# Replacements in a nanobody modelled against an actinomycete carrier domain

One isoleucine, set in a helix of a carrier domain-containing protein from Actinomycetes, is touched by all three binding loops (CDRs) of the starting nanobody. Every structure and outcome described here comes from prediction, and none has been measured.

Target sequence: MTEVMSASPAPSSAGDVTSTEQEIIRISEEVLQRDGIKPEDDLFDLGVTSLAFIRILVRIHEKFGVAFTGAELGDDASIAHLSATVDEARTA

Starting nanobody: QVQLQESGGGLVQPGGSLRLSCTASESISSLDLMGWYRQISGKERELVARIILFLDRPDYSDSVKGRFTITRDNTKNTVYLQMNSLKRGDTAVYYCNAIRVGRREPDEIWGQGTQVTVSS

Predicted starting complex, target first:
């Protein structure tokens, strides 16, 4: 079985962004039409509207099969927290 | 289709209070957002208060923060807007709004509106 290697080098980054974080960042940047979202960014601190926030959660559910509850999110809507919630739900 | 029925509007003096109610014809647990917009005469409809239902997280326009409170009662399929310290500038038609978000366009539902008049 021959493995096909992608020619693109991995982007160099100062932080250890997980694959789940990378995907949630990609979703968030697409919905918000902006760049530069980092794992520590809280979506509400970025000024996301309530509608945009819900759209991001719908996209996460489509990608990962995970729906969020109010208890899981509390007051923390950072990318890192969303990612950890997704990862925890997938290993349960 | 989900229907929204507002109540509680009326005439009140400056500094007074009113509570608006918005009752949905189906369970509000199937909705993502509910809230209130208002239309001041001669202006476009503007957001007043909205709640992300599953988070119980309210969001308010700057002009009403600290004076208005949005709450919900799932058992009555109802969202409330408590309006305190009313000002003449709060005079408007208040519309209940509900949104169910899909991947494409949100499914948006409006009430018929209720008049709030703040006058001495």
């Amino acid at each position: 079985m021959t493995e096909v290697m992608s020619a693109s080098p991995a982007p160099s980054s100062a932080g250890d962004v997980t694959s789940t974080e990378q995907e949630i960042i990609r979703i968030s940047e697409e919905v918000l039409q902006r760049d530069g979202i980092k794992p520590e960014d809280d979506l509400f601190d970025l000024g996301v509207t309530s509608l945009a926030f819900i759209r991001i959660l719908v996209r996460i559910h489509e990608k990962f099969g995970v729906a969020f509850t109010g208890a899981e999110l509390g007051d923390d809507a950072s990318i890192a927290h969303l990612s950890a919630t997704v990862d925890e739900a997938r290993t349960a | 289709q989900v229907q929204l029925q507002e109540s509680g509007g009326g005439l009140v003096q400056p500094g007074g209070s009113l509570r608006l109610s918005c009752t949905a014809s189906e369970s509000i647990s199937s909705l993502d957002l509910m809230g209130w917009y208002r239309q001041i005469s001669g202006k476009e409809r503007e957001l007043v208060a909205r709640i992300i239902l599953f988070l119980d997280r309210p969001d308010y326009s700057d002009s009403v923060k600290g004076r208005f409170t949005i709450t919900r009662d799932n058992t009555k399929n109802t969202v409330y807007l408590q309006m305190n310290s009313l000002k003449r500038g709060d005079t408007a038609v208040y519309y209940c709004n509900a949104i169910r978000v899909g991947r494409r366009e949100p499914d948006e539902i409006w009430g018929q509106g209720t008049q709030v008049t703040v006058s001495s």

Numbering is sequential along each chain. The central isoleucine is target Ile54, met by binder Asp32 and Leu33 in CDR1, Ile52 and Phe54 in CDR2, and Val101 in CDR3. CDR2 also covers target Phe44, Phe53 and Leu73. All replacements are in the binder, and each mutant is compared with the current lead, initially the starting nanobody.

## p.Ile52Gly/p.Asp59Lys

The predicted effect of p.Ile52Gly/p.Asp59Lys is strongly negative, and the mutant cannot be placed reliably. In CDR2, Ile52 rests against target Phe44, Ser50, Phe53 and Ile54, while Asp59 only grazes target Ser50. Glycine probably leaves a hydrophobic cavity, although the charge reversal may contribute.

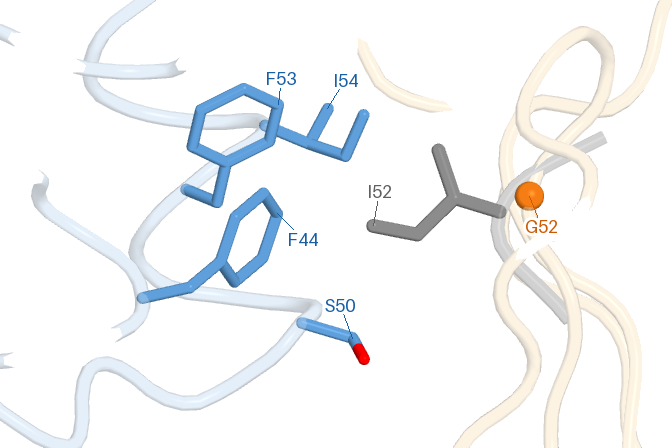
Binder p.Ile52Gly, laid onto the earlier pose, by target Phe44, Ser50, Phe53 and Ile54 (old side chain gray, new orange, target blue). These views use one predicted model apiece and draw its polar contacts as dashes; the description keeps to bonds found in a majority of the models.

## p.Phe54Asn/p.Leu55Asn

With p.Phe54Asn/p.Leu55Asn the modelled interface deteriorates sharply. Binder Phe54 reaches target Ile54, Leu57, Phe68, Thr69, Gly70 and Leu73, and binder Leu55 covers target Phe53 and Leu73. The mutant has no dependable pose, plausibly because two polar amides are costly to bury against this largely nonpolar surface.

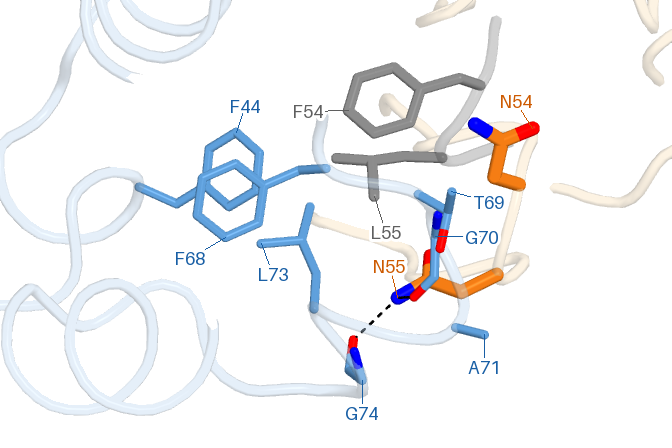
Binder p.Phe54Asn/p.Leu55Asn near target Phe44, Phe68, Thr69, Gly70 and Leu73.

## p.Leu55Asp/p.Arg104Lys

The mutant p.Leu55Asp/p.Arg104Lys is computed to be unfavorable, and its placement is uncertain. In CDR3, Arg104 merely brushes target Arg55, and lysine keeps its charge. The likelier cause is the aspartate, whose carboxylate would find no partner in target Phe53 or Leu73.

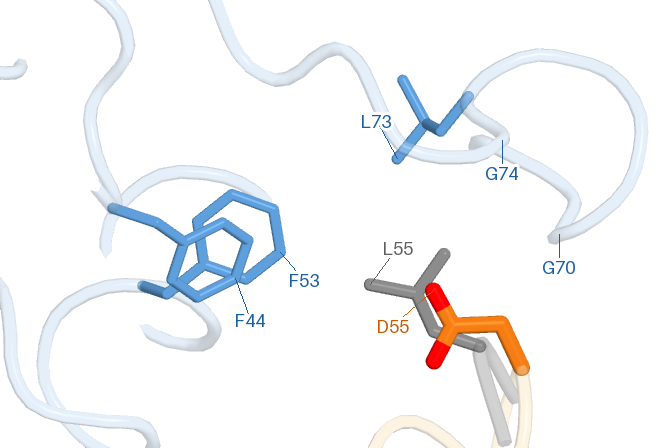
Binder p.Leu55Asp, laid onto the earlier pose, near target Phe44, Phe53 and Leu73.

## p.Arg50Tyr/p.Arg57Leu

For p.Arg50Tyr/p.Arg57Leu the predicted effect is heavily negative, with no trustworthy pose. In CDR2, Arg50 skims target Thr49, Ser50 and Leu51, and Arg57 lies against target Phe44. Arginine can stack its flat, charged end on an aromatic ring, which leucine cannot, but either replacement could be responsible.

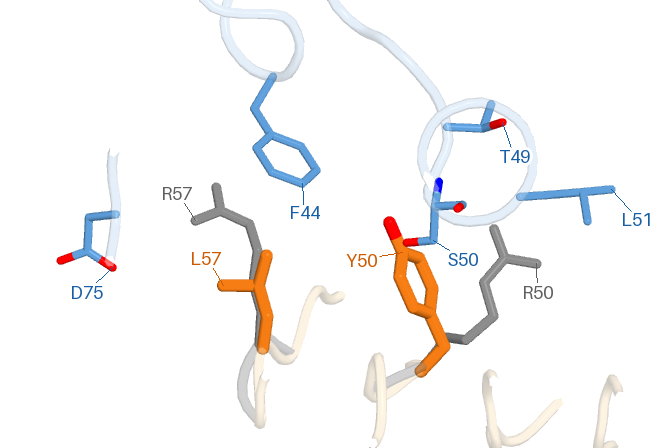
Binder p.Arg50Tyr/p.Arg57Leu, laid onto the earlier pose, near target Phe44, Thr49, Ser50 and Leu51.

## p.Phe54Leu

The modelled interface improves with p.Phe54Leu, and this mutant becomes the current lead. Whereas phenylalanine spreads from target Ile54 to Leu73, leucine keeps a firm contact only with target Thr69, in a loop. The reduced contact does not explain the gain, though a smaller nonpolar side chain may let CDR2 settle more comfortably.

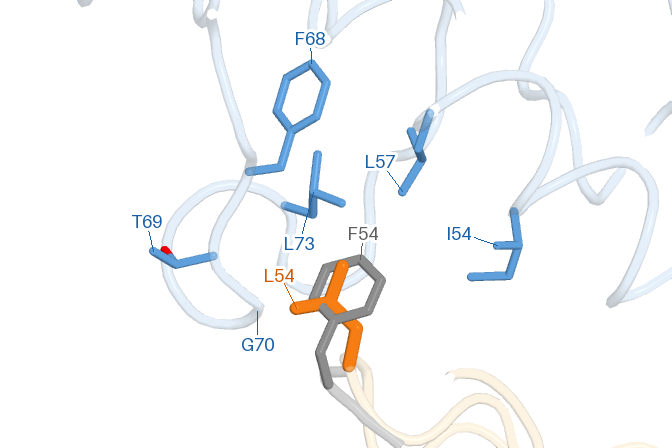
Binder p.Phe54Leu with target Ile54, Leu57, Phe68, Thr69, Gly70 and Leu73.

## p.Leu54Gln/p.Arg57Tyr

The pair p.Leu54Gln/p.Arg57Tyr is computed to be highly unfavorable and leaves the binding mode unresolved. Glutamine puts a polar group where leucine meets target Thr69, and tyrosine removes the positive charge beside target Phe44. Either could weaken predicted binding.

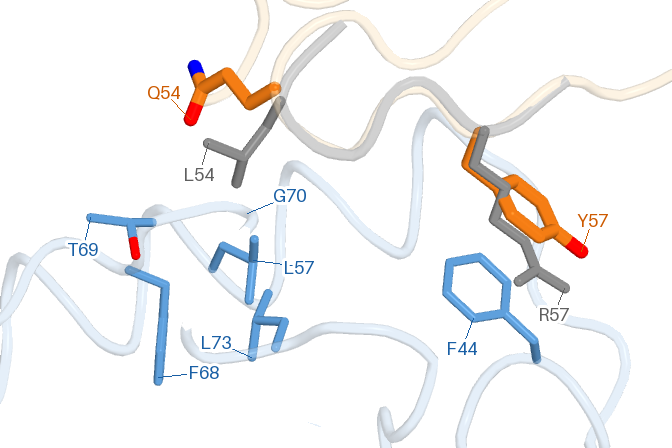
Binder p.Leu54Gln/p.Arg57Tyr, laid onto the earlier pose, near target Phe44, Phe68 and Thr69.

## p.Leu54Met/p.Arg57Tyr

A large negative effect is predicted for p.Leu54Met/p.Arg57Tyr, again without a reliable pose. Methionine keeps the side chain facing target Thr69 nonpolar, yet does not rescue the design. Suspicion therefore falls on the shared loss of binder Arg57 from target Phe44, although that replacement is not isolated.

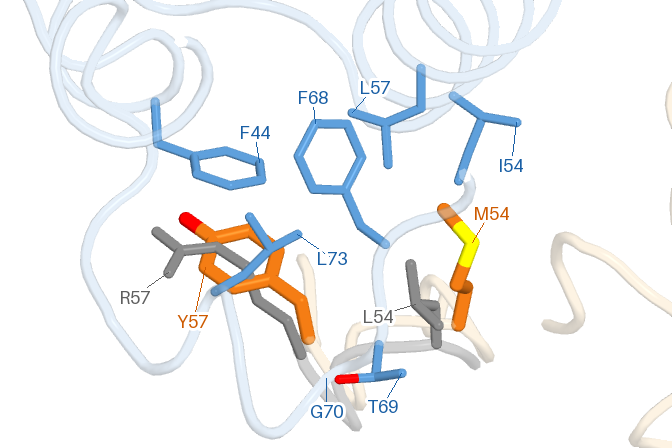
Binder p.Leu54Met/p.Arg57Tyr, laid onto the earlier pose, near target Phe44, Ile54 and Thr69.

## p.Leu55Ile/p.Arg103Leu

The predicted effect of p.Leu55Ile/p.Arg103Leu is positive, and both replacements enter the current lead. Binder Ile55 covers target Phe44, Phe53 and Leu73, just as leucine does in the preceding lead. In CDR3, Leu103 gives up arginine's salt bridge with target Glu62 but still touches that residue and adds target Val58. Nonpolar contact may outweigh an exposed ion pair, though the two replacements cannot be credited separately.

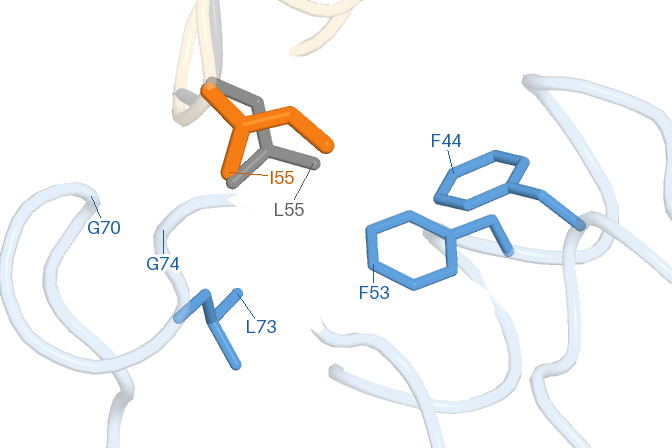
Binder p.Leu55Ile with target Phe44, Phe53 and Leu73.

## p.Ile55Trp

On its own, p.Ile55Trp makes the modelled interface deteriorate severely, and no credible pose emerges. The space bounded by target Phe44, Phe53 and Leu73 accepts leucine or isoleucine, but the rigid indole is probably too large. Hydrophobicity alone appears insufficient here.

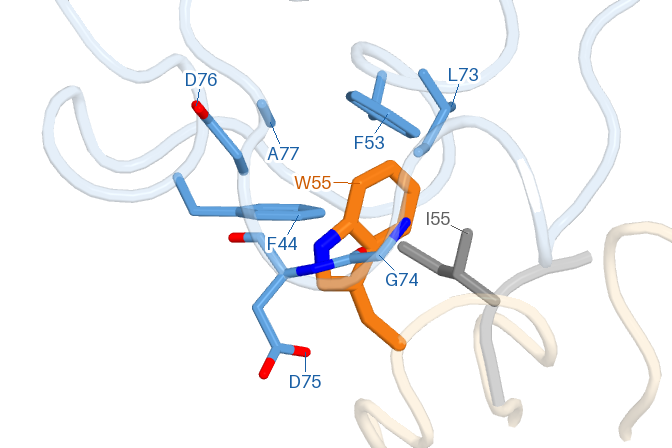
Binder p.Ile55Trp near target Phe44, Phe53, Leu73 and Gly74.

## p.Arg57Asn/p.Leu103Arg

The combination p.Arg57Asn/p.Leu103Arg is computed to be very unfavorable, and its position on the target is uncertain. Restoring arginine removes the leucine lying against target Val58 and Glu62, but earlier leads dock with Arg103 present. The larger cost may thus come from asparagine, which is probably too short to cover target Phe44 as Arg57 does.

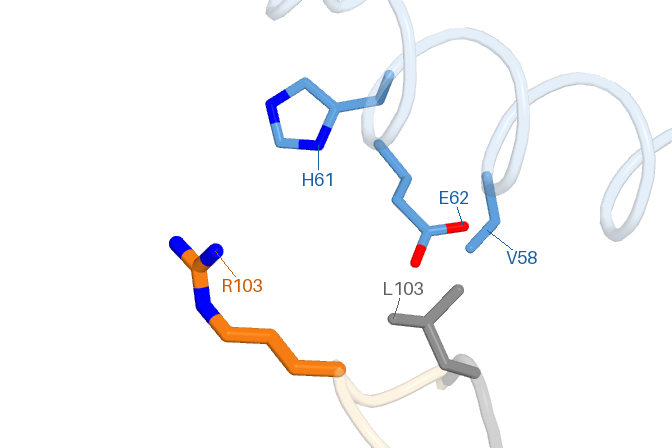
Binder p.Leu103Arg, laid onto the earlier pose, near target Val58, His61 and Glu62.

## p.Ile52Met/p.Leu54Ala

With p.Ile52Met/p.Leu54Ala the predicted effect is markedly negative. Binder Met52 retains isoleucine's partners, target Phe44, Ser50, Phe53 and Ile54. Binder Ala54 only grazes target Phe68, Thr69 and Gly70, whereas leucine in the current lead presses against the last two. Alanine seems too small, and methionine's flexibility may add a penalty.

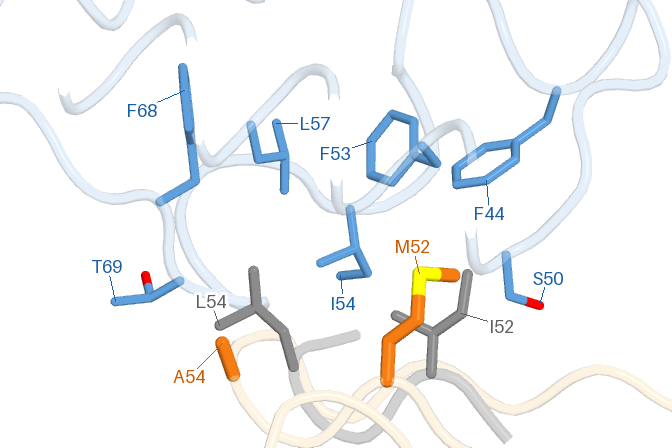
Binder p.Ile52Met/p.Leu54Ala with target Phe44, Ser50, Phe53, Ile54, Phe68 and Thr69.

## p.Ile55Lys/p.Leu103Gly

The modelled interface deteriorates greatly with p.Ile55Lys/p.Leu103Gly, and the nanobody has no well-defined placement. Lysine would bring a charge among target Phe44, Phe53 and Leu73, while glycine removes the side chain covering target Val58 and Glu62. Both ends of the interface probably lose nonpolar packing.

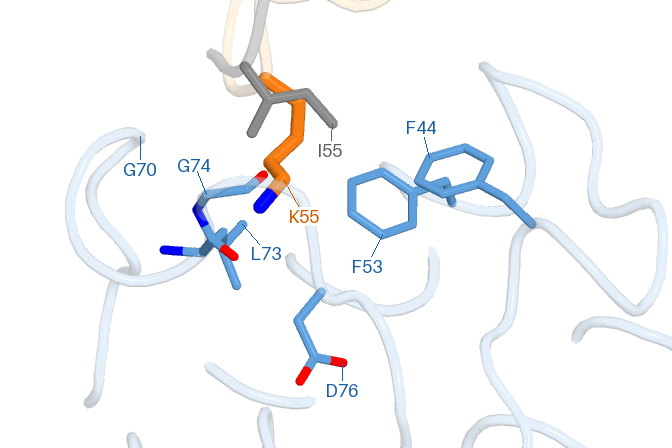
Binder p.Ile55Lys, laid onto the earlier pose, near target Phe44, Phe53 and Leu73.

## p.Val101Leu

The single replacement p.Val101Leu is computed to be unfavorable. Leucine meets the same target residues as valine: Ile54, Arg55 and Val58. The contacts offer no explanation, though compact valine may simply fit better between CDR3 and the helix.

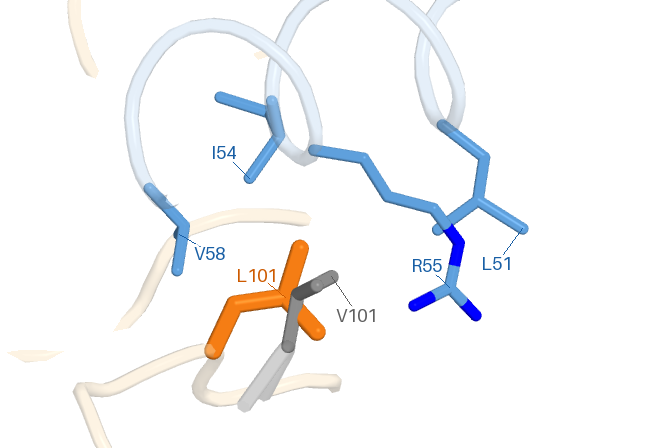
Binder p.Val101Leu with target Leu51, Ile54, Arg55 and Val58.

## p.Arg57Ile/p.Asp59Tyr

For p.Arg57Ile/p.Asp59Tyr, the predicted effect is strongly negative and the docking unreliable. Isoleucine cannot reproduce arginine's long, flat contact with target Phe44, and tyrosine adds bulk where aspartate just reaches target Ser50. The result fits a need for binder Arg57, without excluding crowding by the tyrosine.

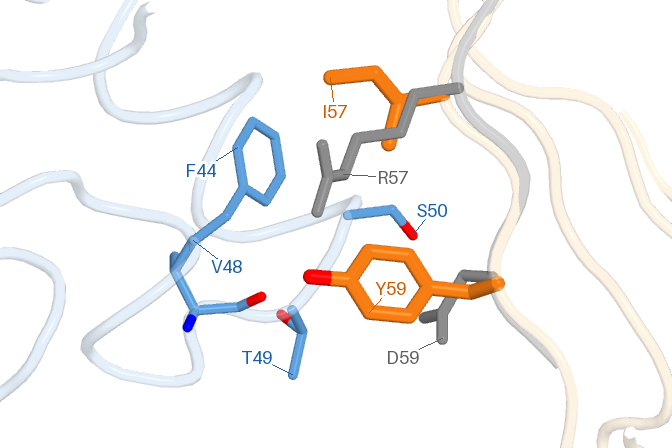
Binder p.Arg57Ile/p.Asp59Tyr, laid onto the earlier pose, near target Phe44, Thr49 and Ser50.

## p.Pro58Gly/p.Ile99Leu

The mutant p.Pro58Gly/p.Ile99Leu is computed to be favorable and takes over as the current lead. Neither proline nor glycine at CDR2 position 58 holds a steady target contact, and in CDR3, Leu99 adds only a light touch on target Leu51. However, the unchanged binder Asp59 gains a hydrogen bond to the backbone of target Ser50. Glycine may free its neighbor to make this bond, though Leu99 could also contribute.

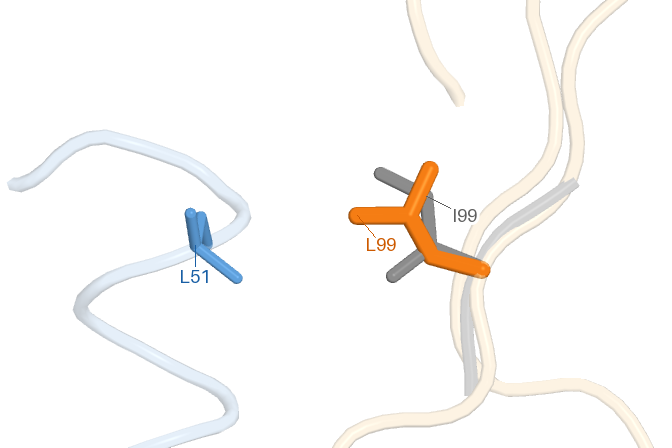
Binder p.Ile99Leu beside target Leu51.

## p.Asp32Trp

Introducing p.Asp32Trp into CDR1 makes the modelled interface deteriorate substantially. Aspartate touches only target Ile54; tryptophan also reaches target Leu57, Val58 and Ala67 and hydrogen-bonds to the backbone of target Phe68. Yet the pose shifts, and binder Leu33 loses target Ser50, Leu51 and Ile54. The new contacts apparently come at the expense of more valuable ones.

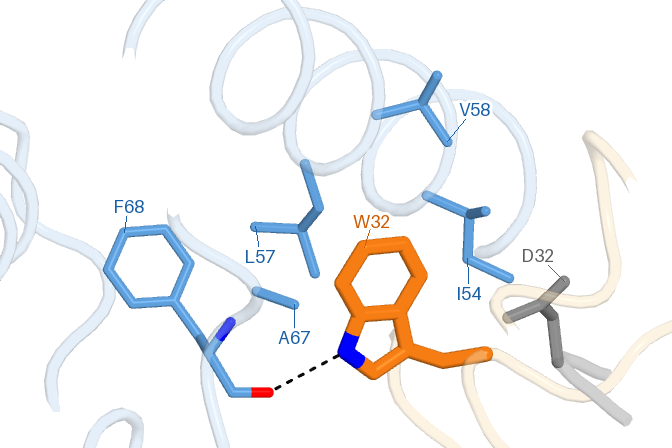
Binder p.Asp32Trp with target Ile54, Leu57, Val58, Ala67 and Phe68.

## p.Asp32Phe/p.Ile55Leu

The predicted effect of p.Asp32Phe/p.Ile55Leu is also sharply negative, with no convincing pose. Binder Leu55 is accommodated against target Phe53 and Leu73 in earlier leads, so the phenylalanine is the likelier cause. Like tryptophan, it may be too bulky beside target Ile54.

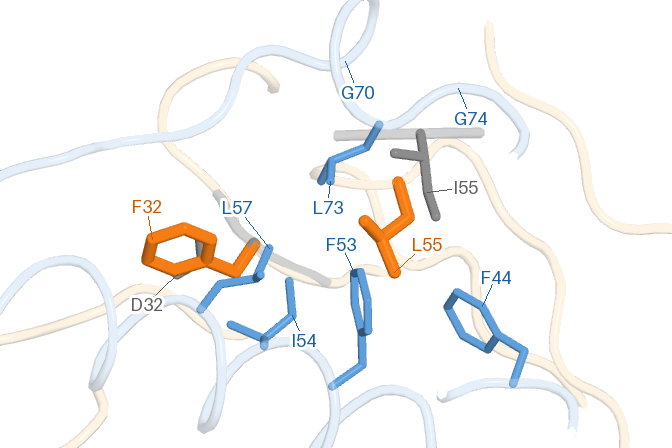
Binder p.Asp32Phe/p.Ile55Leu, laid onto the earlier pose, near target Phe44, Phe53, Ile54 and Leu73.

## p.Asp59Gln/p.Val101Tyr

Together, p.Asp59Gln/p.Val101Tyr is computed to be highly unfavorable. Binder Gln59 keeps the bond to the backbone of target Ser50, adds one to its side chain and touches target Thr49. Binder Tyr101 extends valine's present contacts, target Leu51 and Ile54, to Arg55 and Val58. Meanwhile, binder Ile52 loses target Ile54 and binder Leu103 loses target Val58, suggesting that the larger side chains prop the surfaces apart.

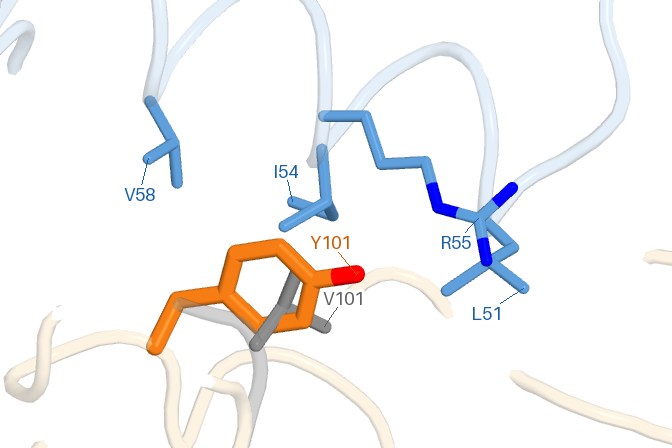
Binder p.Val101Tyr with target Leu51, Ile54, Arg55 and Val58.

## p.Leu33Ile/p.Leu54Ile

With p.Leu33Ile/p.Leu54Ile the modelled interface deteriorates considerably. Binder Ile33 keeps target Ser50 and Ile54 but loses Leu51. Binder Ile54 trades packing against target Gly70 for Phe68, retains Thr69 and forms a backbone-to-backbone hydrogen bond with Gly70. The bond from binder Asp59 moves from the backbone of target Ser50 to its side chain. Branching closer to the main chain may disturb the fit at either position.

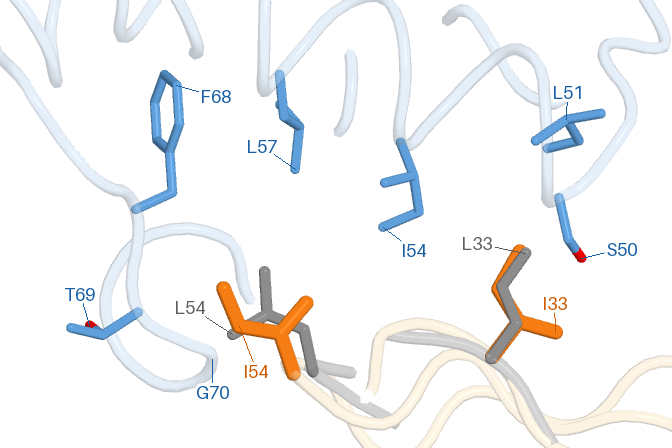
Binder p.Leu33Ile/p.Leu54Ile with target Ser50, Leu51, Ile54, Phe68, Thr69 and Gly70.

## What the predictions favor

The best design carries p.Phe54Leu/p.Leu55Ile/p.Pro58Gly/p.Ile99Leu/p.Arg103Leu. It is computed to be far more favorable than the starting nanobody, and its interface is predicted with confidence.

Final nanobody: QVQLQESGGGLVQPGGSLRLSCTASESISSLDLMGWYRQISGKERELVARIILLIDRGDYSDSVKGRFTITRDNTKNTVYLQMNSLKRGDTAVYYCNALRVGLREPDEIWGQGTQVTVSS

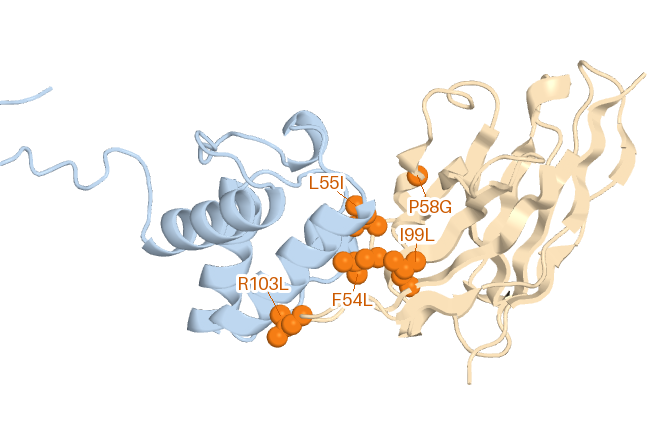
The final complex, with the target pale blue, the binder pale orange and side chains that differ from the start as orange spheres.

The predictions favor closely fitting aliphatic side chains. In CDR2, binder Ile52 and Ile55 cover target Phe44 and Phe53, with Ile55 also reaching Leu73, while binder Leu54 meets target Thr69 and Gly70. Binder Leu33 and compact Val101 flank target Leu51 and Ile54, and binder Leu103 covers target Val58 and Glu62 without a salt bridge.

Two polar residues appear worth keeping: binder Arg57 against target Phe44, and binder Asp59, which bonds to the backbone of target Ser50 once Gly58 and Leu99 are present. Every mutant lacking either fares much worse, although each carries a second replacement.

The clearest things to avoid are tryptophan at binder position 32 or 55 and enlargement of Val101. Paired replacements also argue against polar or charged residues at binder positions 54 and 55, and very small ones at 52, 54 and 103. In these models, the target favors a snug fit that preserves the central packing over additional contacts that displace it.